# A Helical Minibinder Against Bacterial Riboflavin Synthase

The target, bacterial riboflavin synthase: MFTGIIEETGTVESFTKGDDAWKLRLATRLPREDIAPGDSIAINGCCLTVTGFDADFIRFDLLEETYRLTNIGKLAPGSAVNLECSLRFGGKMGGHFVTGHIDGQGVIEIFEQRGSDYYLRVKAPAGTGLNLIEKGSIAIDGISLTVAEVEGDTFAVWLIPTTITVTNLRTRRPGDHVNLEFDMLGKYVQKLAAAHLVGQTQAA

The starting binder, 73 residues long: MLSDEEYEALQQLVYDILRDDHRAFREEMMEMLKRGDITEEEFDANMAAFEAYLDVTKEKALEILREMYEASQ

The target site included a helix bearing Met184, Leu185, Tyr188, Lys191, Leu192 and His196, loops bearing Arg88, Phe89 and Phe97, and a stretch from Asp34 to Asp39. All structures and binding effects described here were computed rather than measured. Each variant was made from the baseline, meaning the best design so far, and compared with it.

## The binder's connecting loop and first helix

The first mutation changed binder aspartate 37 to arginine. The contacts of this loop aspartate were unknown, because the starting design could not be placed reliably on the target. Under the mutation, predicted affinity moved upward. Arg37 formed a salt bridge with target Asp39 and a hydrogen bond to the backbone of target Asp34. A positive side chain probably suited this acidic patch better, and it was kept.

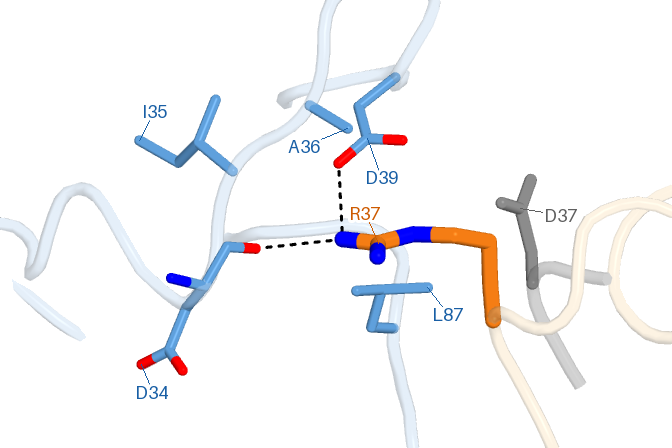
Binder aspartate 37 (gray) to arginine (orange), with target residues including Asp34 and Asp39 in blue. Only one of the repeated predictions is pictured each time, with dashes for its possible hydrogen bonds; the text counts only contacts that most of the models share.

Binder leucine 18, which rested against target Tyr188, was changed to valine. Computationally, this variant bound more favorably than the baseline and replaced it. Val18 still met Tyr188, and binder Arg35 gained contact with target Gly38. The shorter side chain may have let the first helix settle more comfortably.

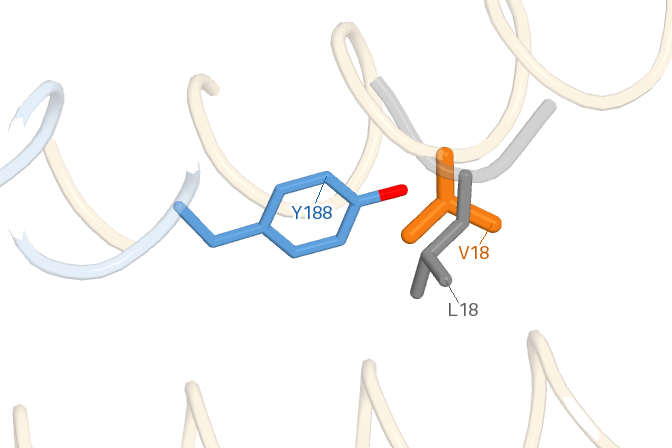
Binder leucine 18 to valine, beside target Tyr188.

The binder was next altered from isoleucine 17 to methionine, at a position touching target Tyr188 and Lys191. Its modelled grip tightened greatly. Met17 retained both contacts, and it and binder Val18 gained backbone hydrogen bonds to Tyr188. The flexible, unbranched methionine plausibly gave the tyrosine access to the helix backbone. It joined Arg37 and Val18 in the baseline.

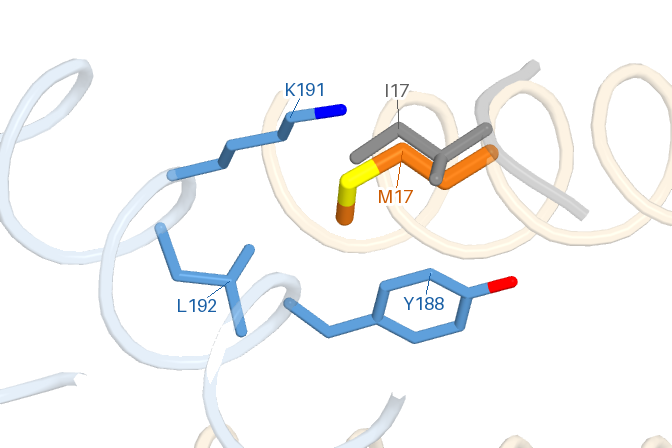
Binder isoleucine 17 to methionine, with target Tyr188, Lys191 and Leu192.

Binder aspartate 21, which lay against target Met184 and Tyr188 and hydrogen-bonded to the latter, became asparagine. Binding was expected to be far weaker than the baseline's. Asn21 kept the hydrogen bond but stopped packing against Tyr188, while binder Leu13 reached target Lys191. Such modest shifts hardly explained the loss, so the missing charge may have mattered. Aspartate stayed.

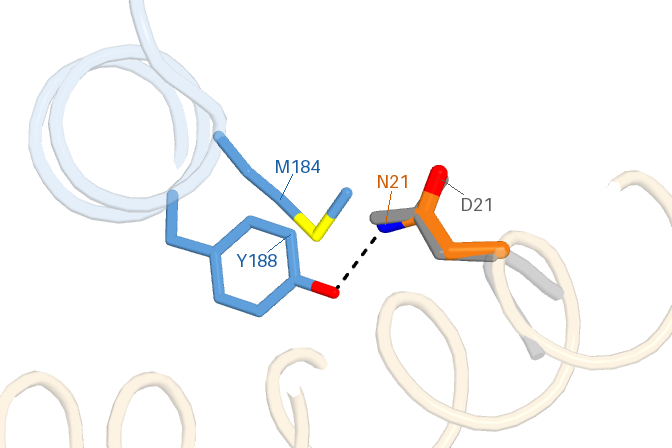
Binder aspartate 21 to asparagine, with target Met184 and Tyr188.

## Along the target helix

The binder's methionine 1, which only grazed target His196 and Gln200, became histidine. Under this mutation, predicted affinity hardly moved, and the baseline stood. His1 made a backbone hydrogen bond to Gln200, probably worth little at a mobile chain end.

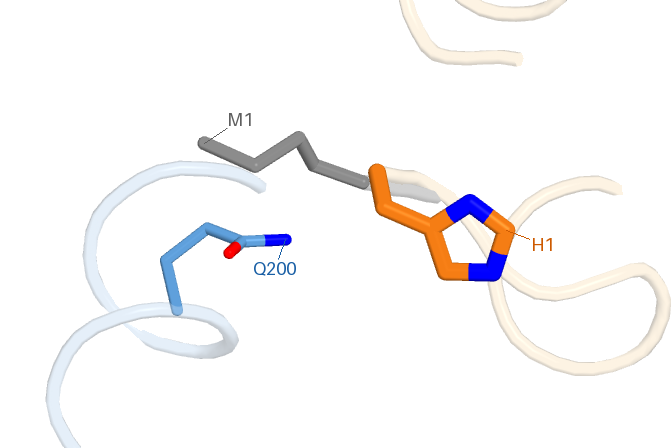
Binder methionine 1 to histidine, near target Gln200.

Another variant changed binder aspartate 21, the partner of target Met184 and Tyr188, to tyrosine. Computationally, it bound far less favorably than the baseline and was set aside. Tyr21 touched both partners and binder Leu13 met target Lys191, but the hydrogen bonds to Tyr188 from binder positions 17, 18 and 21 disappeared. Of the three residues tried here, only aspartate combined negative charge with both packing and hydrogen bonding to Tyr188, which may explain its advantage.

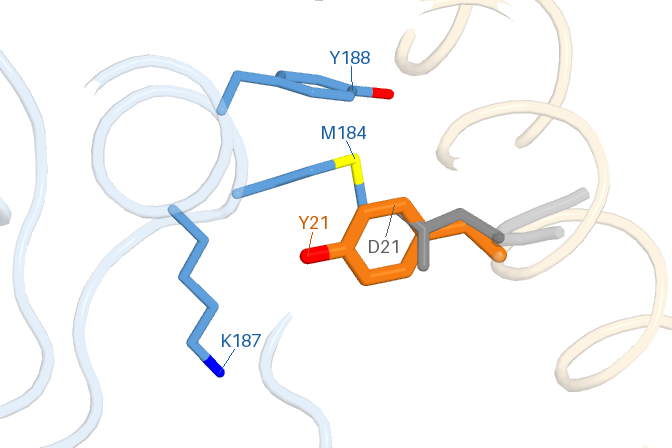
Binder aspartate 21 to tyrosine, with target Met184, Lys187 and Tyr188.

The binder's first helix was altered from valine 14 to tyrosine, where the valine had leaned on target Leu192. Its predicted grip loosened sharply. Tyr14 contacted Leu192 and Tyr188 and hydrogen-bonded to the latter's backbone. However, binder Met17 and Val18 lost their bonds to Tyr188, and binder Arg35 left target Gly38. The large ring apparently made its contacts at the expense of better ones, and valine was retained.

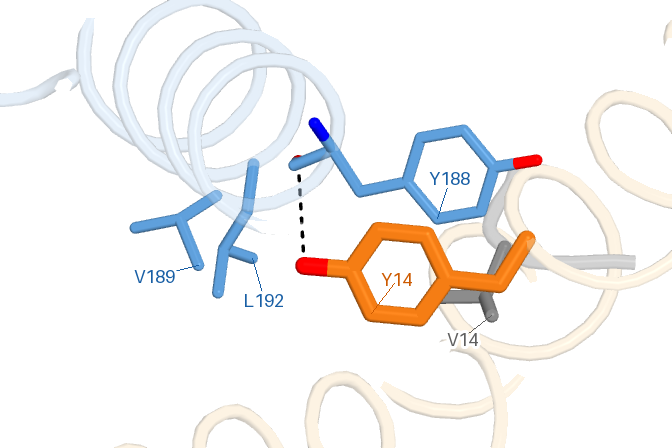
Binder valine 14 to tyrosine, with target Tyr188, Val189 and Leu192.

## The acidic patch and the helical flanks

Binder arginine 37 was changed to tryptophan. The arginine had bonded to target Asp34 and Asp39, though it lay near the like charge of target Arg88. Binding was expected to be weaker than the baseline's. Trp37 found no lasting partner, and binder Arg35 lost its hold on target Pro37 and Gly38, as did binder Val18 its hydrogen bond to target Tyr188. New packing elsewhere seemingly could not replace these polar links, so arginine remained.

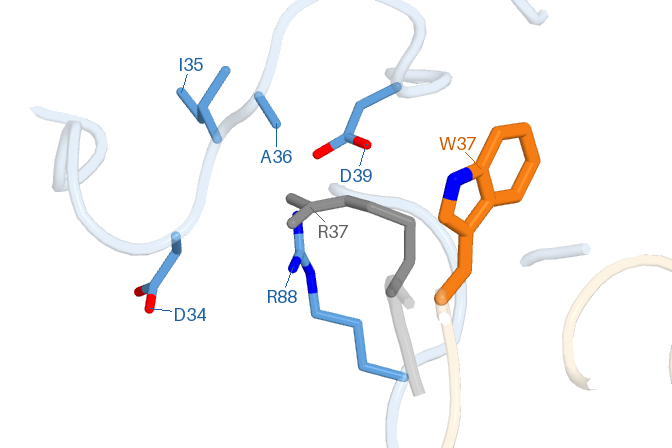
Binder arginine 37 to tryptophan, with target Asp34, Asp39 and Arg88.

In the binder's second helix, lysine 58, which had no stable target contact, became arginine. Computed affinity stayed about level, and the mutation was not kept. Although binder Leu13 gained contact with target Leu192, Arg58 was also unengaged, which likely made the exchange of positive residues immaterial.

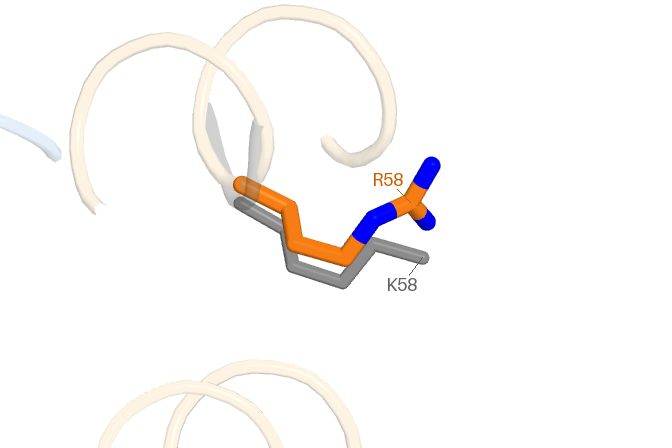
Binder lysine 58 to arginine, with no target residue near enough to draw.

Leucine 10, lying against target Leu192 from the binder's first helix, was mutated to tryptophan. In the calculation, this variant bound much less favorably than the baseline and was dropped. Trp10 lay on target Ala195 and His196 instead, and binder Leu2 lost contact with His196. The indole was probably too large for the leucine's place.

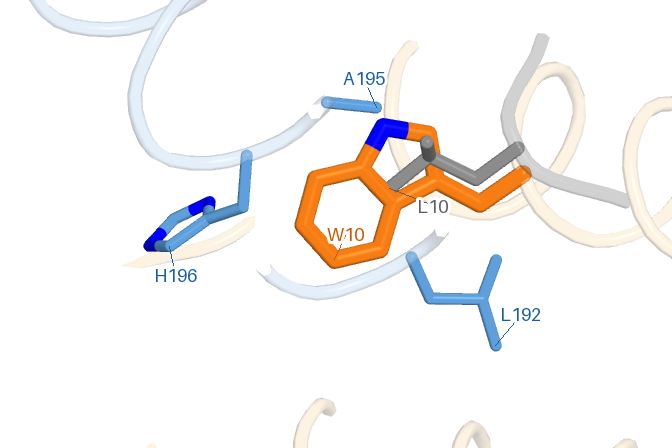
Binder leucine 10 to tryptophan, with target Leu192, Ala195 and His196.

## The binder's second helix and amino terminus

The binder was altered from glutamate 42, which brushed target Phe89, to lysine. Its modelled grip remained much as it was. Lys42 only skimmed target Arg88 and Gly90, suggesting a position too peripheral for charge reversal to matter. The baseline was unchanged.

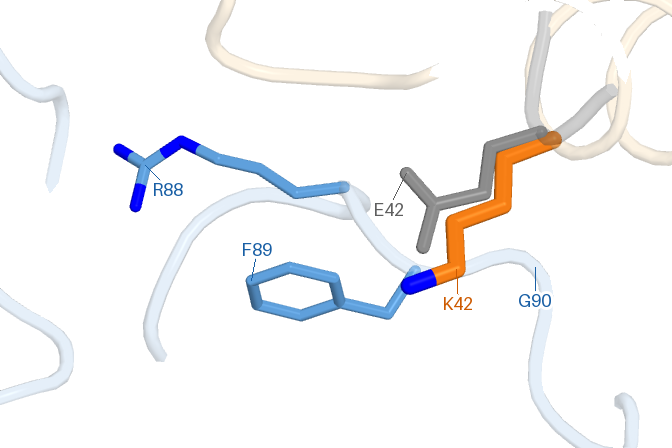
Binder glutamate 42 to lysine, near target Arg88, Phe89 and Gly90.

Binder alanine 45, which lacked a consistent target partner, became isoleucine. Binding was expected to be on par with the baseline's. Ile45 reached target Phe89, and binder Met32 met target Arg88, but these contacts were perhaps too exposed to add much. Alanine stayed.

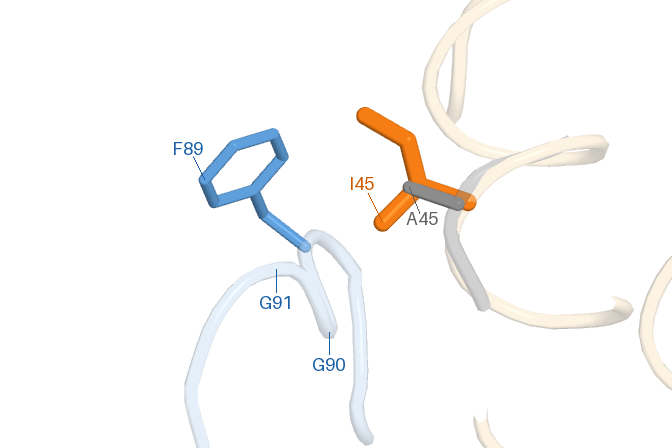
Binder alanine 45 to isoleucine, with target Phe89, Gly90 and Gly91.

Binder tyrosine 53 was changed to valine. Its ring had pressed against target Phe97 and Met184, with a hydrogen bond to target Asp183. Under this mutation, predicted affinity moved downward. Val53 kept only Phe97, and binder Asp21 lost contact with Met184. Valine presumably lacked the reach and polar tip to span these residues, and it was not adopted.

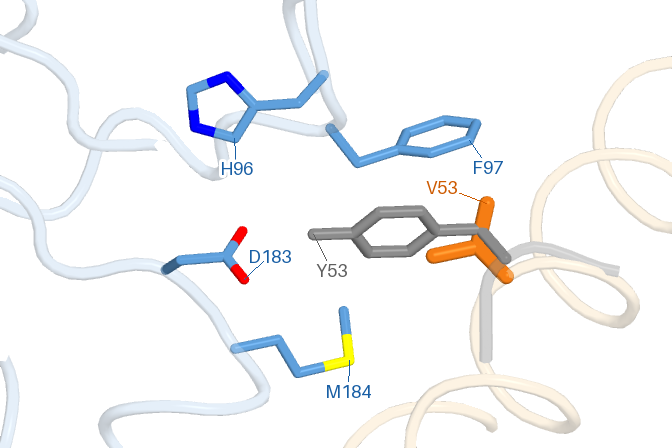
Binder tyrosine 53 to valine, with target Phe97, Asp183 and Met184.

Binder lysine 60, in contact with target Leu185, became tyrosine. Computationally, the variant bound less favorably than the baseline and was discarded. Tyr60 still touched Leu185, so the contacts did not explain the decline.

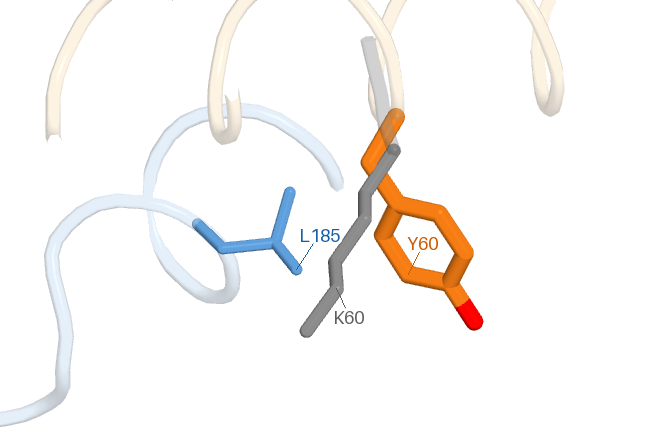
Binder lysine 60 to tyrosine, beside target Leu185.

The binder's amino-terminal loop was altered from leucine 2, which sat against target His196, to valine. Its predicted grip was essentially unchanged, and leucine was retained. Val2 scarcely reached His196, but binder Glu6 gained a hydrogen bond to that residue, possibly compensating.

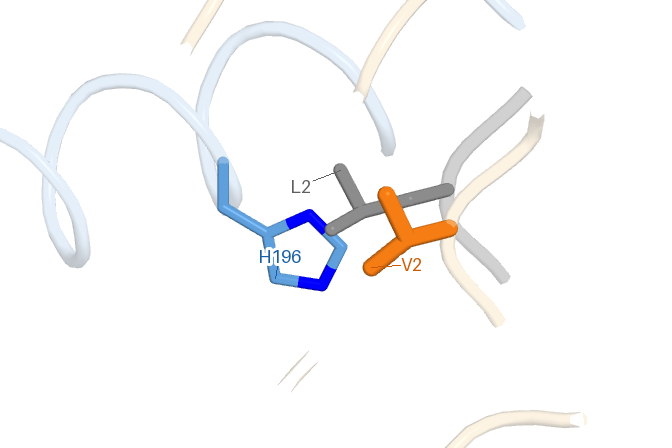
Binder leucine 2 to valine, beside target His196.

## The interface as a whole

The best design carried Met17, Val18 and Arg37. It had a confidently modelled interface and was predicted to bind far better than the start.

Its sequence: MLSDEEYEALQQLVYDMVRDDHRAFREEMMEMLKRGRITEEEFDANMAAFEAYLDVTKEKALEILREMYEASQ

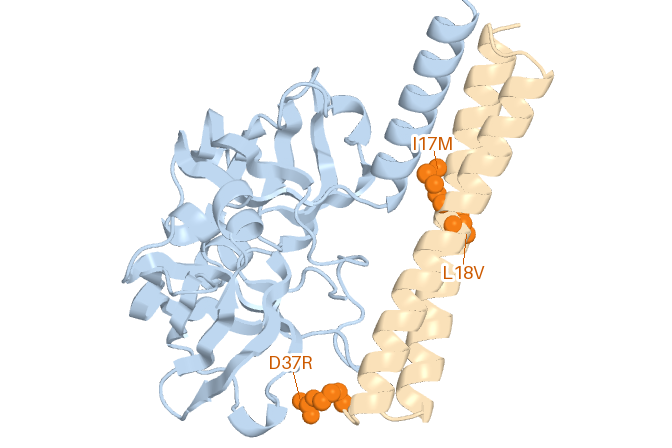
The final complex, with the target pale blue, the binder pale orange and the side chains that differ from the start as orange spheres.

The predictions favored a binder fitted closely around target Tyr188, with flexible methionine at position 17, compact valine at 18 and aspartate at 21. They favored aliphatic residues at binder positions 10 and 14 against target Leu192, and arginine at 37 joining binder Arg35 at target Asp39. On the second helix, they preferred tyrosine at 53, spanning target Phe97, Asp183 and Met184, and lysine at 60 beside target Leu185. Binder Phe25 and Phe50 also covered target Phe97, though neither was varied.

The mutations tried at binder positions 1, 2, 42, 45 and 58 made little computed difference. The predictions argued against replacing Asp21 even with asparagine, shortening Tyr53, or introducing large aromatic side chains at 10, 14, 21, 37 or 60.